# Mutating a minibinder against a ferritin-like protein

The target is a ferritin-like domain-containing protein from Alphaproteobacteria: MSSTIAWPLSETATSSADLVEPVRRRLAWWVERPKEHARFLNTLSMMEHIGSRKIMVSQTEGPLGREILKHLAEETRHAFFFKKAAETLARRTLEYDAAETLSPASARMYFGRLDANIAAELGPDVDVEIPYLYVSLIVELRAIWTYRLYQEALAARSGSLSLKSILAEEELHLTQMLERLQALNAKPERYVAGFAQMEDVLFRKLWAALETAADGLPVAA

The starting design is an 89-residue minibinder: MSYGFDFSSPERDLEIAELIQYFKTHDDEDLLWLFGYLGGKGNDKKMKEVIKKILKAFPDKVKKNRDKLLKLFRKYGQKDLVKEVEKIT

Here is the predicted structure of the unmutated complex.
Amino acid sequence: MSSTIAWPLSETATSSADLVEPVRRRLAWWVERPKEHARFLNTLSMMEHIGSRKIMVSQTEGPLGREILKHLAEETRHAFFFKKAAETLARRTLEYDAAETLSPASARMYFGRLDANIAAELGPDVDVEIPYLYVSLIVELRAIWTYRLYQEALAARSGSLSLKSILAEEELHLTQMLERLQALNAKPERYVAGFAQMEDVLFRKLWAALETAADGLPVAA
Amino acid sequence: MSYGFDFSSPERDLEIAELIQYFKTHDDEDLLWLFGYLGGKGNDKKMKEVIKKILKAFPDKVKKNRDKLLKLFRKYGQKDLVKEVEKIT
């Protein structure tokens, strides 16, 4: 494979290069097992829902722009998409509890640590939009990386589930957030590499917890 | 406001139970990190109730990390949490 991955996606791809094969194998494992696959889909739904709640709460502190409302609608639609897919496979309604997701506390710790680490690096004297944009950008880099591998696993089985629309929306979000950071003079070329490297450390902990939960073992450090 | 943790939600008791299960199998450093993250967010009564429930769930971890927890909560001016650590230990 000789394709070039454009910046800023290349930062996550470089940091996680050794994870590609293990993650691809686990995704293929889930795609082949409807019950376990439903639990993973419901976990993705929960993680999109956490993102949409962050956006919704931030609206109470400032004026609502069309771009914020569009982002909220998209995150909520992604949570619905994964929930619907999960419940179709499970053939019942699902909740966001530990029985029907994969390690929900680990997902919350992942987001909390990412948020805290980015805020700490930027410091307290920056526009409050800048930390939000960086957290969103770095999450989008990981989401695109993961969903591209997941789309490959789905396509190999010729099933009806496709992430192509979600990927297209995430790639547009990435471009828009990067443009906004540049417009705010936040200097993303200085920060994104370090944030992607830090996120890779957090993602490895998260993914290990998801795999442990999928195997039916207690989640451990 | 913390990302990923929303203790104003009706699902707060579920989140607490899941965090307690998480900390049964994870390093004390994860617990110390969470308490710093939440404790540094100011004077939120619901957040304090959550921290107290988790402290009470792990008295051995609290005793083992007494000095770190006192330093952490004093740093953020969390007098009620300092008293809770002293009560447990």
């Amino acid at each position: 494979m000789s394709s070039t991955i454009a910046w800023p996606l290349s930062e996550t791809a470089t940091s996680s290069a050794d994870l590609v094969e293990p993650v691809r194998r686990r995704l293929a494992w889930w795609v082949e097992r409807p019950k376990e696959h439903a639990r993973f889909l419901n976990t993705l739904s929960m993680m999109e829902h956490i993102g949409s709640r962050k956006i919704m709460v931030s609206q109470t502190e400032g004026p609502l722009g069309r771009e914020i409302l569009k982002h909220l609608a998209e995150e909520t639609r992604h949570a619905f998409f994964f929930k619907k897919a999960a419940e179709t496979l499970a053939r019942r309604t699902l909740e966001y509890d530990a029985a029907e997701t994969l390690s929900p506390a680990s997902a919350r710790m992942y987001f909390g640590r990412l948020d805290a680490n980015i805020a700490a690096e930027l410091g307290p004297d920056v526009d409050v939009e800048i930390p939000y944009l960086y957290v969103s950008l770095i999450v989008e880099l990981r989401a695109i990386w993961t969903y591209r591998l997941y789309q490959e696993a789905l396509a190999a089985r010729s099933g009806s589930l496709s992430l192509k629309s979600i990927l297209a929306e995430e790639e547009l979000h990435l471009t828009q957030m990067l443009e906004r950071l540049q417009a705010l003079n936040a200097k993303p070329e200085r920060y994104v590499a370090g944030f992607a490297q830090m996120e890779d450390v957090l993602f490895r902990k998260l993914w290990a917890a998801l795999e442990t939960a999928a195997d039916g073992l207690p989640v451990a450090a | 406001m913390s990302y990923g943790f929303d203790f104003s939600s009706p699902e707060r008791d579920l989140e607490i139970a899941e965090l307690i299960q998480y900390f049964k199998t994870h390093d004390d450093e994860d617990l110390l990190w969470l308490f710093g993250y939440l404790g540094g967010k100011g004077n939120d009564k619901k957040m304090k109730e959550v921290i107290k429930k988790i402290l009470k769930a792990f008295p051995d971890k609290v005793k083992k990390n007494r000095d770190k927890l006192l330093k952490l909560f004093r740093k953020y001016g969390q007098k009620d949490l300092v008293k809770e650590v002293e009560k447990i230990t």

The site spans helical stretches of the target around I50 to V57 and P104 to A116, along with loops around D97 and V219. It mixes nonpolar side chains, such as M109 and F111, with charged ones, such as R53, R108, R113 and D115.

All structures and outcomes here come from computer prediction, and none is measured. Each step mutates the template, meaning the best binder so far, and is compared with it.

## 1. What does G4A do in the binder's N-terminal loop?

Predicted affinity increases, and G4A enters the template. Alanine keeps the backbone hydrogen bond to target R108, adds one to R53 and rests against F111. Binder Y3 gains contacts with target R53 and V57, while binder M1 and Y37 each give up some packing. The added methyl probably fills a small space and steadies the loop.

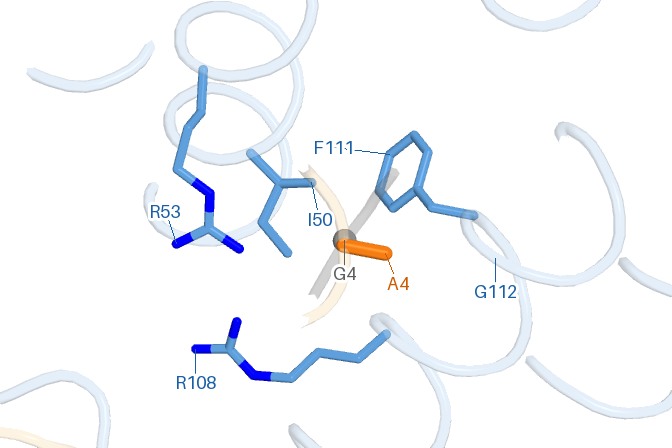
G4A, with the old residue in gray, the new one in orange and target residues including R53, R108 and F111 in blue. Throughout, dashed lines are the polar contacts of just the one model drawn; the text goes by what most predictions agree on, which may be fewer bonds.

## 2. How does L34F in helix 2 fare?

It increases predicted affinity and is carried forward. Leucine and phenylalanine both only graze target M109, so direct contact does not explain the gain. A salt bridge from binder D6 to target R53, also present at the start, reappears, which may reflect an indirect effect.

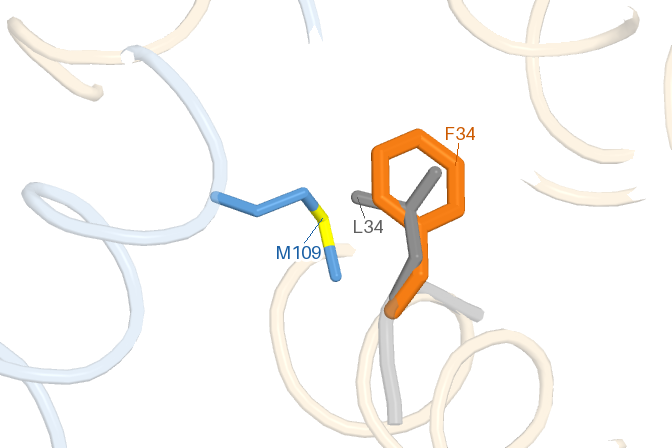
L34F beside target M109.

## 3. What follows from Y3Q+D6E+D30W?

Predicted affinity decreases sharply, with no reliable placement of the binder. In the template, which stays, Y3 lies among target I50, V57 and F111, while binder D6 and D30 pair with target R53 and R113, respectively. Losing the ring at position 3 or the charge at position 30 could be costly, but the effects cannot be separated.

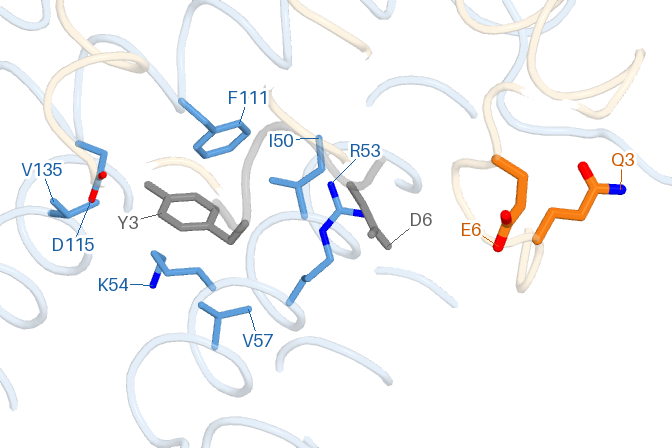
Y3Q+D6E laid onto the template's pose, near target I50, R53, V57 and F111.

## 4. What happens with Y3F+A4D+H26E?

There is a large decrease in predicted affinity, and the variant is dropped. Its pose is too uncertain to interpret. Acidic side chains replace binder A4, which sits against target F111, and loop residue H26, which touches target V219. Charge may be poorly tolerated beside these nonpolar groups, though no mutation is isolated.

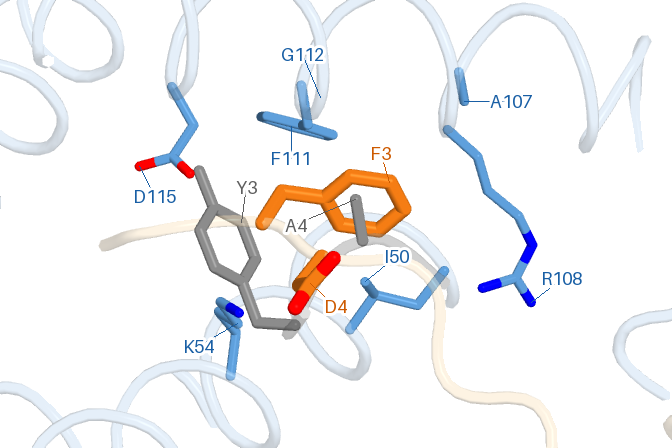
Y3F+A4D with target I50, K54, R108, F111 and D115.

## 5. What is the effect of L14Y in helix 1?

Predicted affinity is essentially unchanged, so the template keeps leucine. Either side chain lies against target D97, and the tyrosine hydroxyl finds no new partner. A close approach of like charges, binder E11 and target E95, disappears without evident benefit.

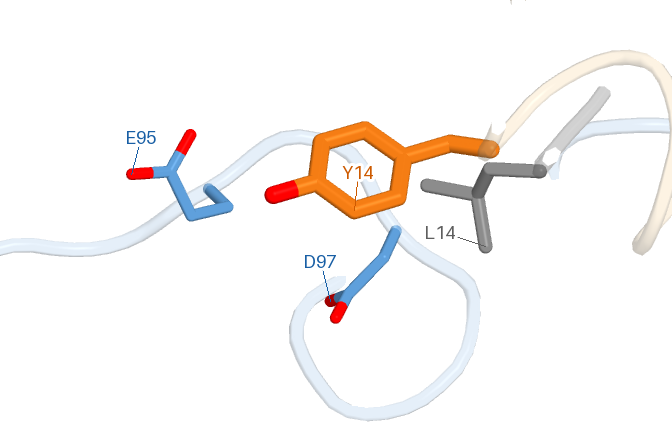
L14Y near target E95 and D97.

## 6. How does helix 1 respond to Y22L?

Predicted affinity decreases steeply, and Y22 stays. Tyrosine covers target A105, S106 and M109, whereas leucine no longer reaches M109. The binder also loses its D6 salt bridge to target R53 and its Y37 hydrogen bond to target D115. Binder F34 now meets the methionine, but apparently cannot stand in for the tyrosine ring.

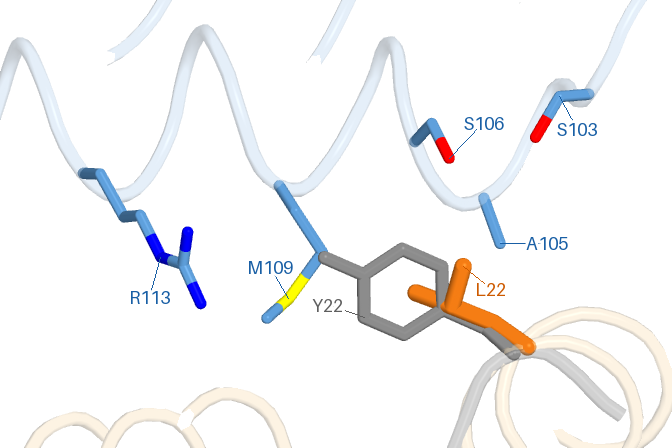
Y22L facing target A105, S106 and M109.

## 7. What comes of Y3F+E15P+F23L?

The combination greatly decreases predicted affinity and is set aside, with no dependable model of the complex. In the template's helix 1, E15 forms a salt bridge with target R108 and F23 leans on target M109. Proline could distort that helix and leucine could weaken the packing, but the blame cannot be assigned from this step.

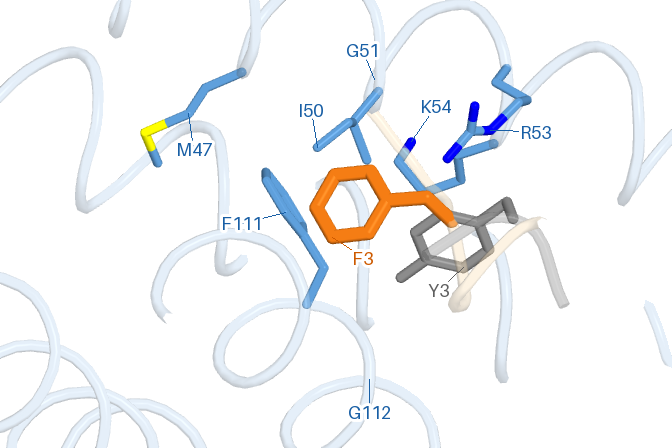
Y3F laid onto the template's pose, among target I50, R53, K54 and F111.

## 8. What does K24F do late in helix 1?

Predicted affinity decreases strongly, so lysine is retained. Binder K24 only brushes target A221, and the variant has no trustworthy pose, leaving the loss unexplained by contacts. Replacing a charged side chain with a greasy ring may disturb the binder itself.

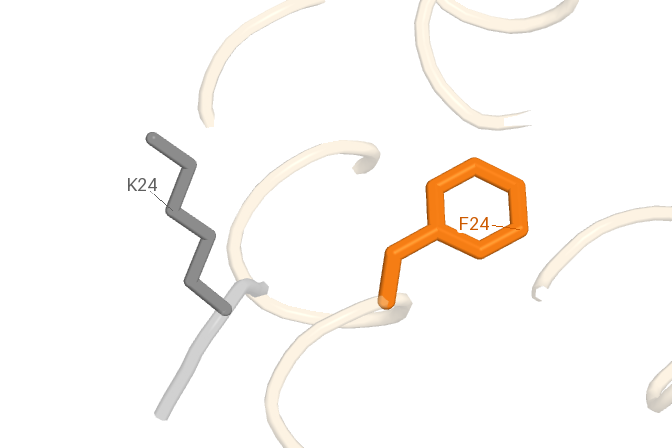
K24F laid onto the template's pose, with no target residue close enough to draw.

## 9. And what about T25F, next door?

This mutation decreases predicted affinity and is not kept. Threonine touches target V219 and hydrogen-bonds to its backbone, while its own backbone bonds to target A221. Phenylalanine trades these for packing against target P218 and A220, and binder W33 gains contact with target A116. The extra bulk seems a poor exchange for the hydrogen bonds.

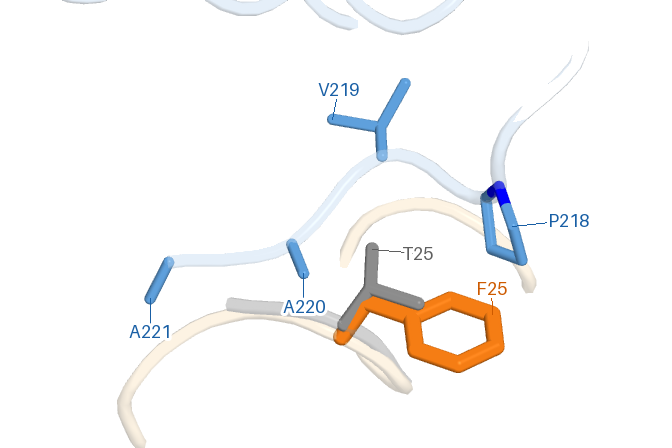
T25F beside target P218, V219, A220 and A221.

## 10. How does Y3F+A4D+Y22L compare with the template?

Its predicted affinity decreases by a wide margin, and the template stands. No convincing pose emerges. Y22L is already costly alone, and A4D again puts a charge where alanine meets target F111. Either could contribute, so this says little about Y3F.

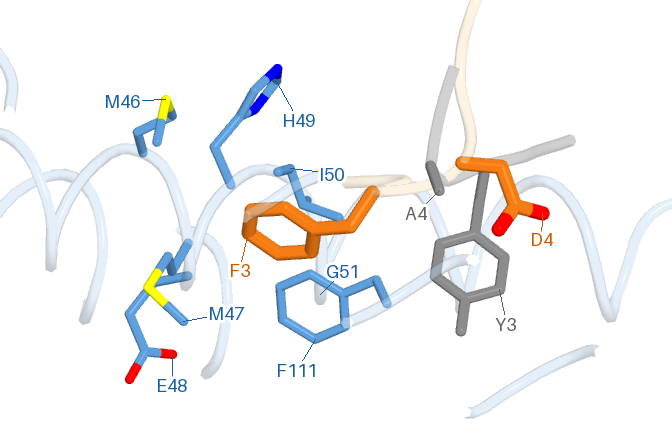
Y3F+A4D laid onto the template's pose, near target M47, I50, G51 and F111.

## 11. Where does Y3W+E18I+H26L lead?

It leads to a large decrease in predicted affinity and is discarded. The binder's placement is again uncertain. Tryptophan may be too bulky for position 3, and isoleucine cannot reproduce the hydrogen bond from binder E18 to the backbone of target A98. H26L also alters a contact with target V219, so the cause remains open.

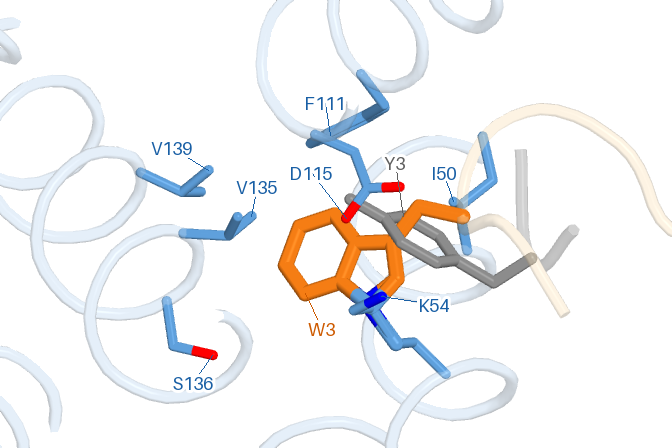
Y3W among target I50, K54, F111, D115 and V135.

## 12. What happens with E29L in helix 2?

Predicted affinity decreases markedly, and glutamate stays. Binder E29 is only just in contact with target R113 and K205, and leucine holds no lasting contact at all. Binder S2 gains a backbone hydrogen bond to target R53, which does not make up the loss. Longer-range attraction between the acid and the basic patch may matter more than their slight contact suggests.

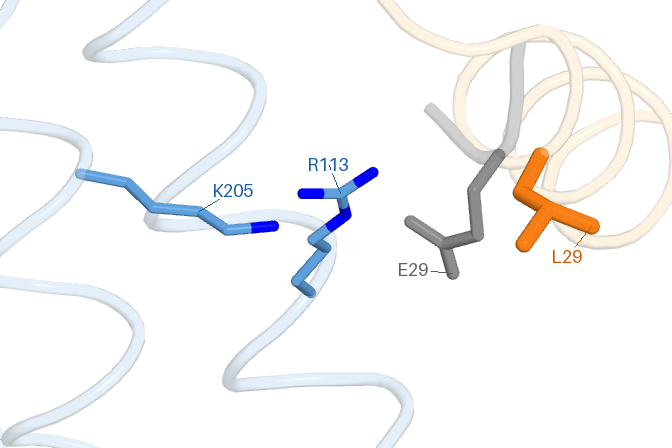
E29L near target R113 and K205.

## 13. What results from Y3F+E15Q+W33F?

Predicted affinity increases, and all three mutations join the template. Binder F3 keeps the tyrosine's packing partners and its backbone bond to target R53, losing the hydrogen bond to the backbone of target F111. Binder Q15 gives up the salt bridge to target R108. In helix 2, F33 retains the tryptophan's contacts with target M109, G112 and R113 and adds A116.

Elsewhere, binder S2 gains a backbone bond to target R53, and binder Y37 settles against target D115. The smaller ring at position 33 may fit the target helix better, but no single mutation can take the credit. Because Y3F is tolerated here, its companions are the likelier culprits in steps 4, 7 and 10.

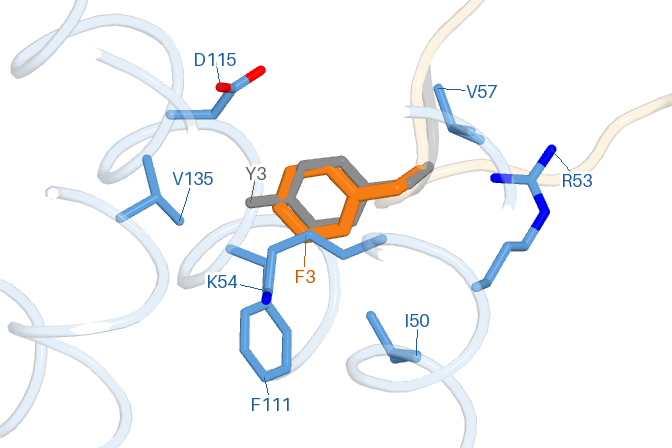
Y3F among target I50, R53, K54, V57, F111 and D115.

## 14. What does F23L do on its own?

It decreases predicted affinity substantially, so F23 remains. The ring reaches from helix 1 to target M109, whereas leucine makes no consistent contact with the target. Aromatic rings pair well with methionine, and the result echoes Y22L. This mutation may therefore account for part of the loss in step 7.

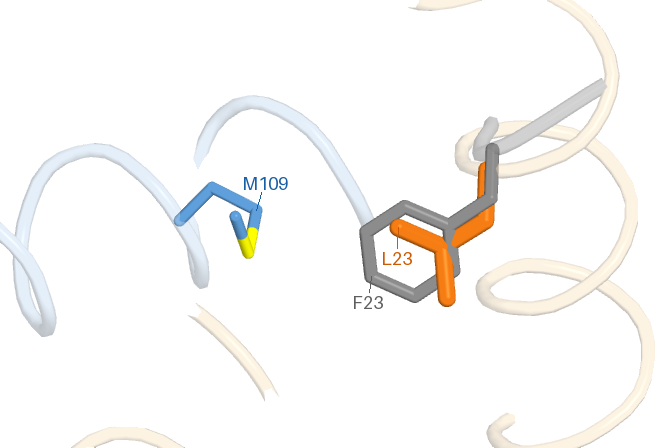
F23L beside target M109.

## 15. How does F33Q in helix 2 turn out?

A steep decrease in predicted affinity follows, and phenylalanine is kept. Glutamine hydrogen-bonds to target R113 but abandons the ring's packing across M109, G112, R113 and A116. Binder E29 also loses a salt bridge to that arginine. New contacts from binder F3 to target V135 and binder F34 to target M109 do not compensate, suggesting that position 33 needs a broad nonpolar face.

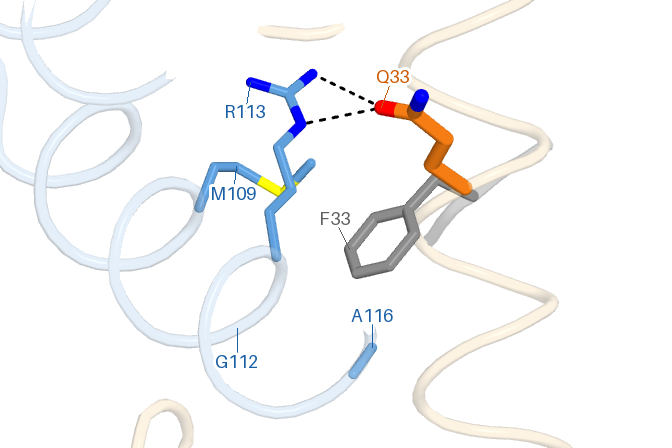
F33Q facing target M109, G112, R113 and A116.

## The final design and what the target wants

The best design comes from step 13 and carries Y3F+G4A+E15Q+W33F+L34F, with a large increase in predicted affinity over the start: MSFAFDFSSPERDLQIAELIQYFKTHDDEDLLFFFGYLGGKGNDKKMKEVIKKILKAFPDKVKKNRDKLLKLFRKYGQKDLVKEVEKIT

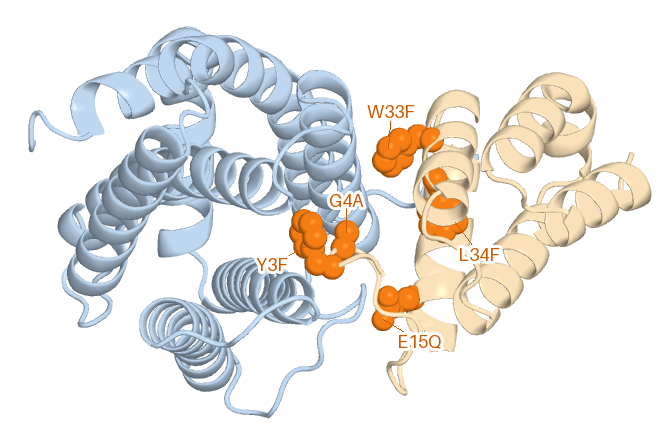
The whole final complex, with the target in pale blue, the binder in pale orange and side chains that differ from the start as orange spheres.

The predictions favor an N-terminal loop that sets phenylalanine at position 3 among target I50, V57 and F111, with alanine at position 4 and backbone hydrogen bonds to target R53 and R108. They also favor aromatic rings around target M109, supplied by binder Y22, F23 and F33. Phenylalanine is preferred to leucine at position 34, for unclear reasons.

Around this core, the favored binder has T25 beside target V219 and acidic E29 and D30 facing target R113. Position 14 accepts leucine or tyrosine, and the salt bridge from position 15 appears dispensable.

The predictions argue against leucine at binder positions 22, 23 or 29, glutamine at 33, and phenylalanine at 24 or 25. Aspartate at 4, proline at 15, and glutamine or tryptophan at 3 also look risky, though they are tested only in combinations.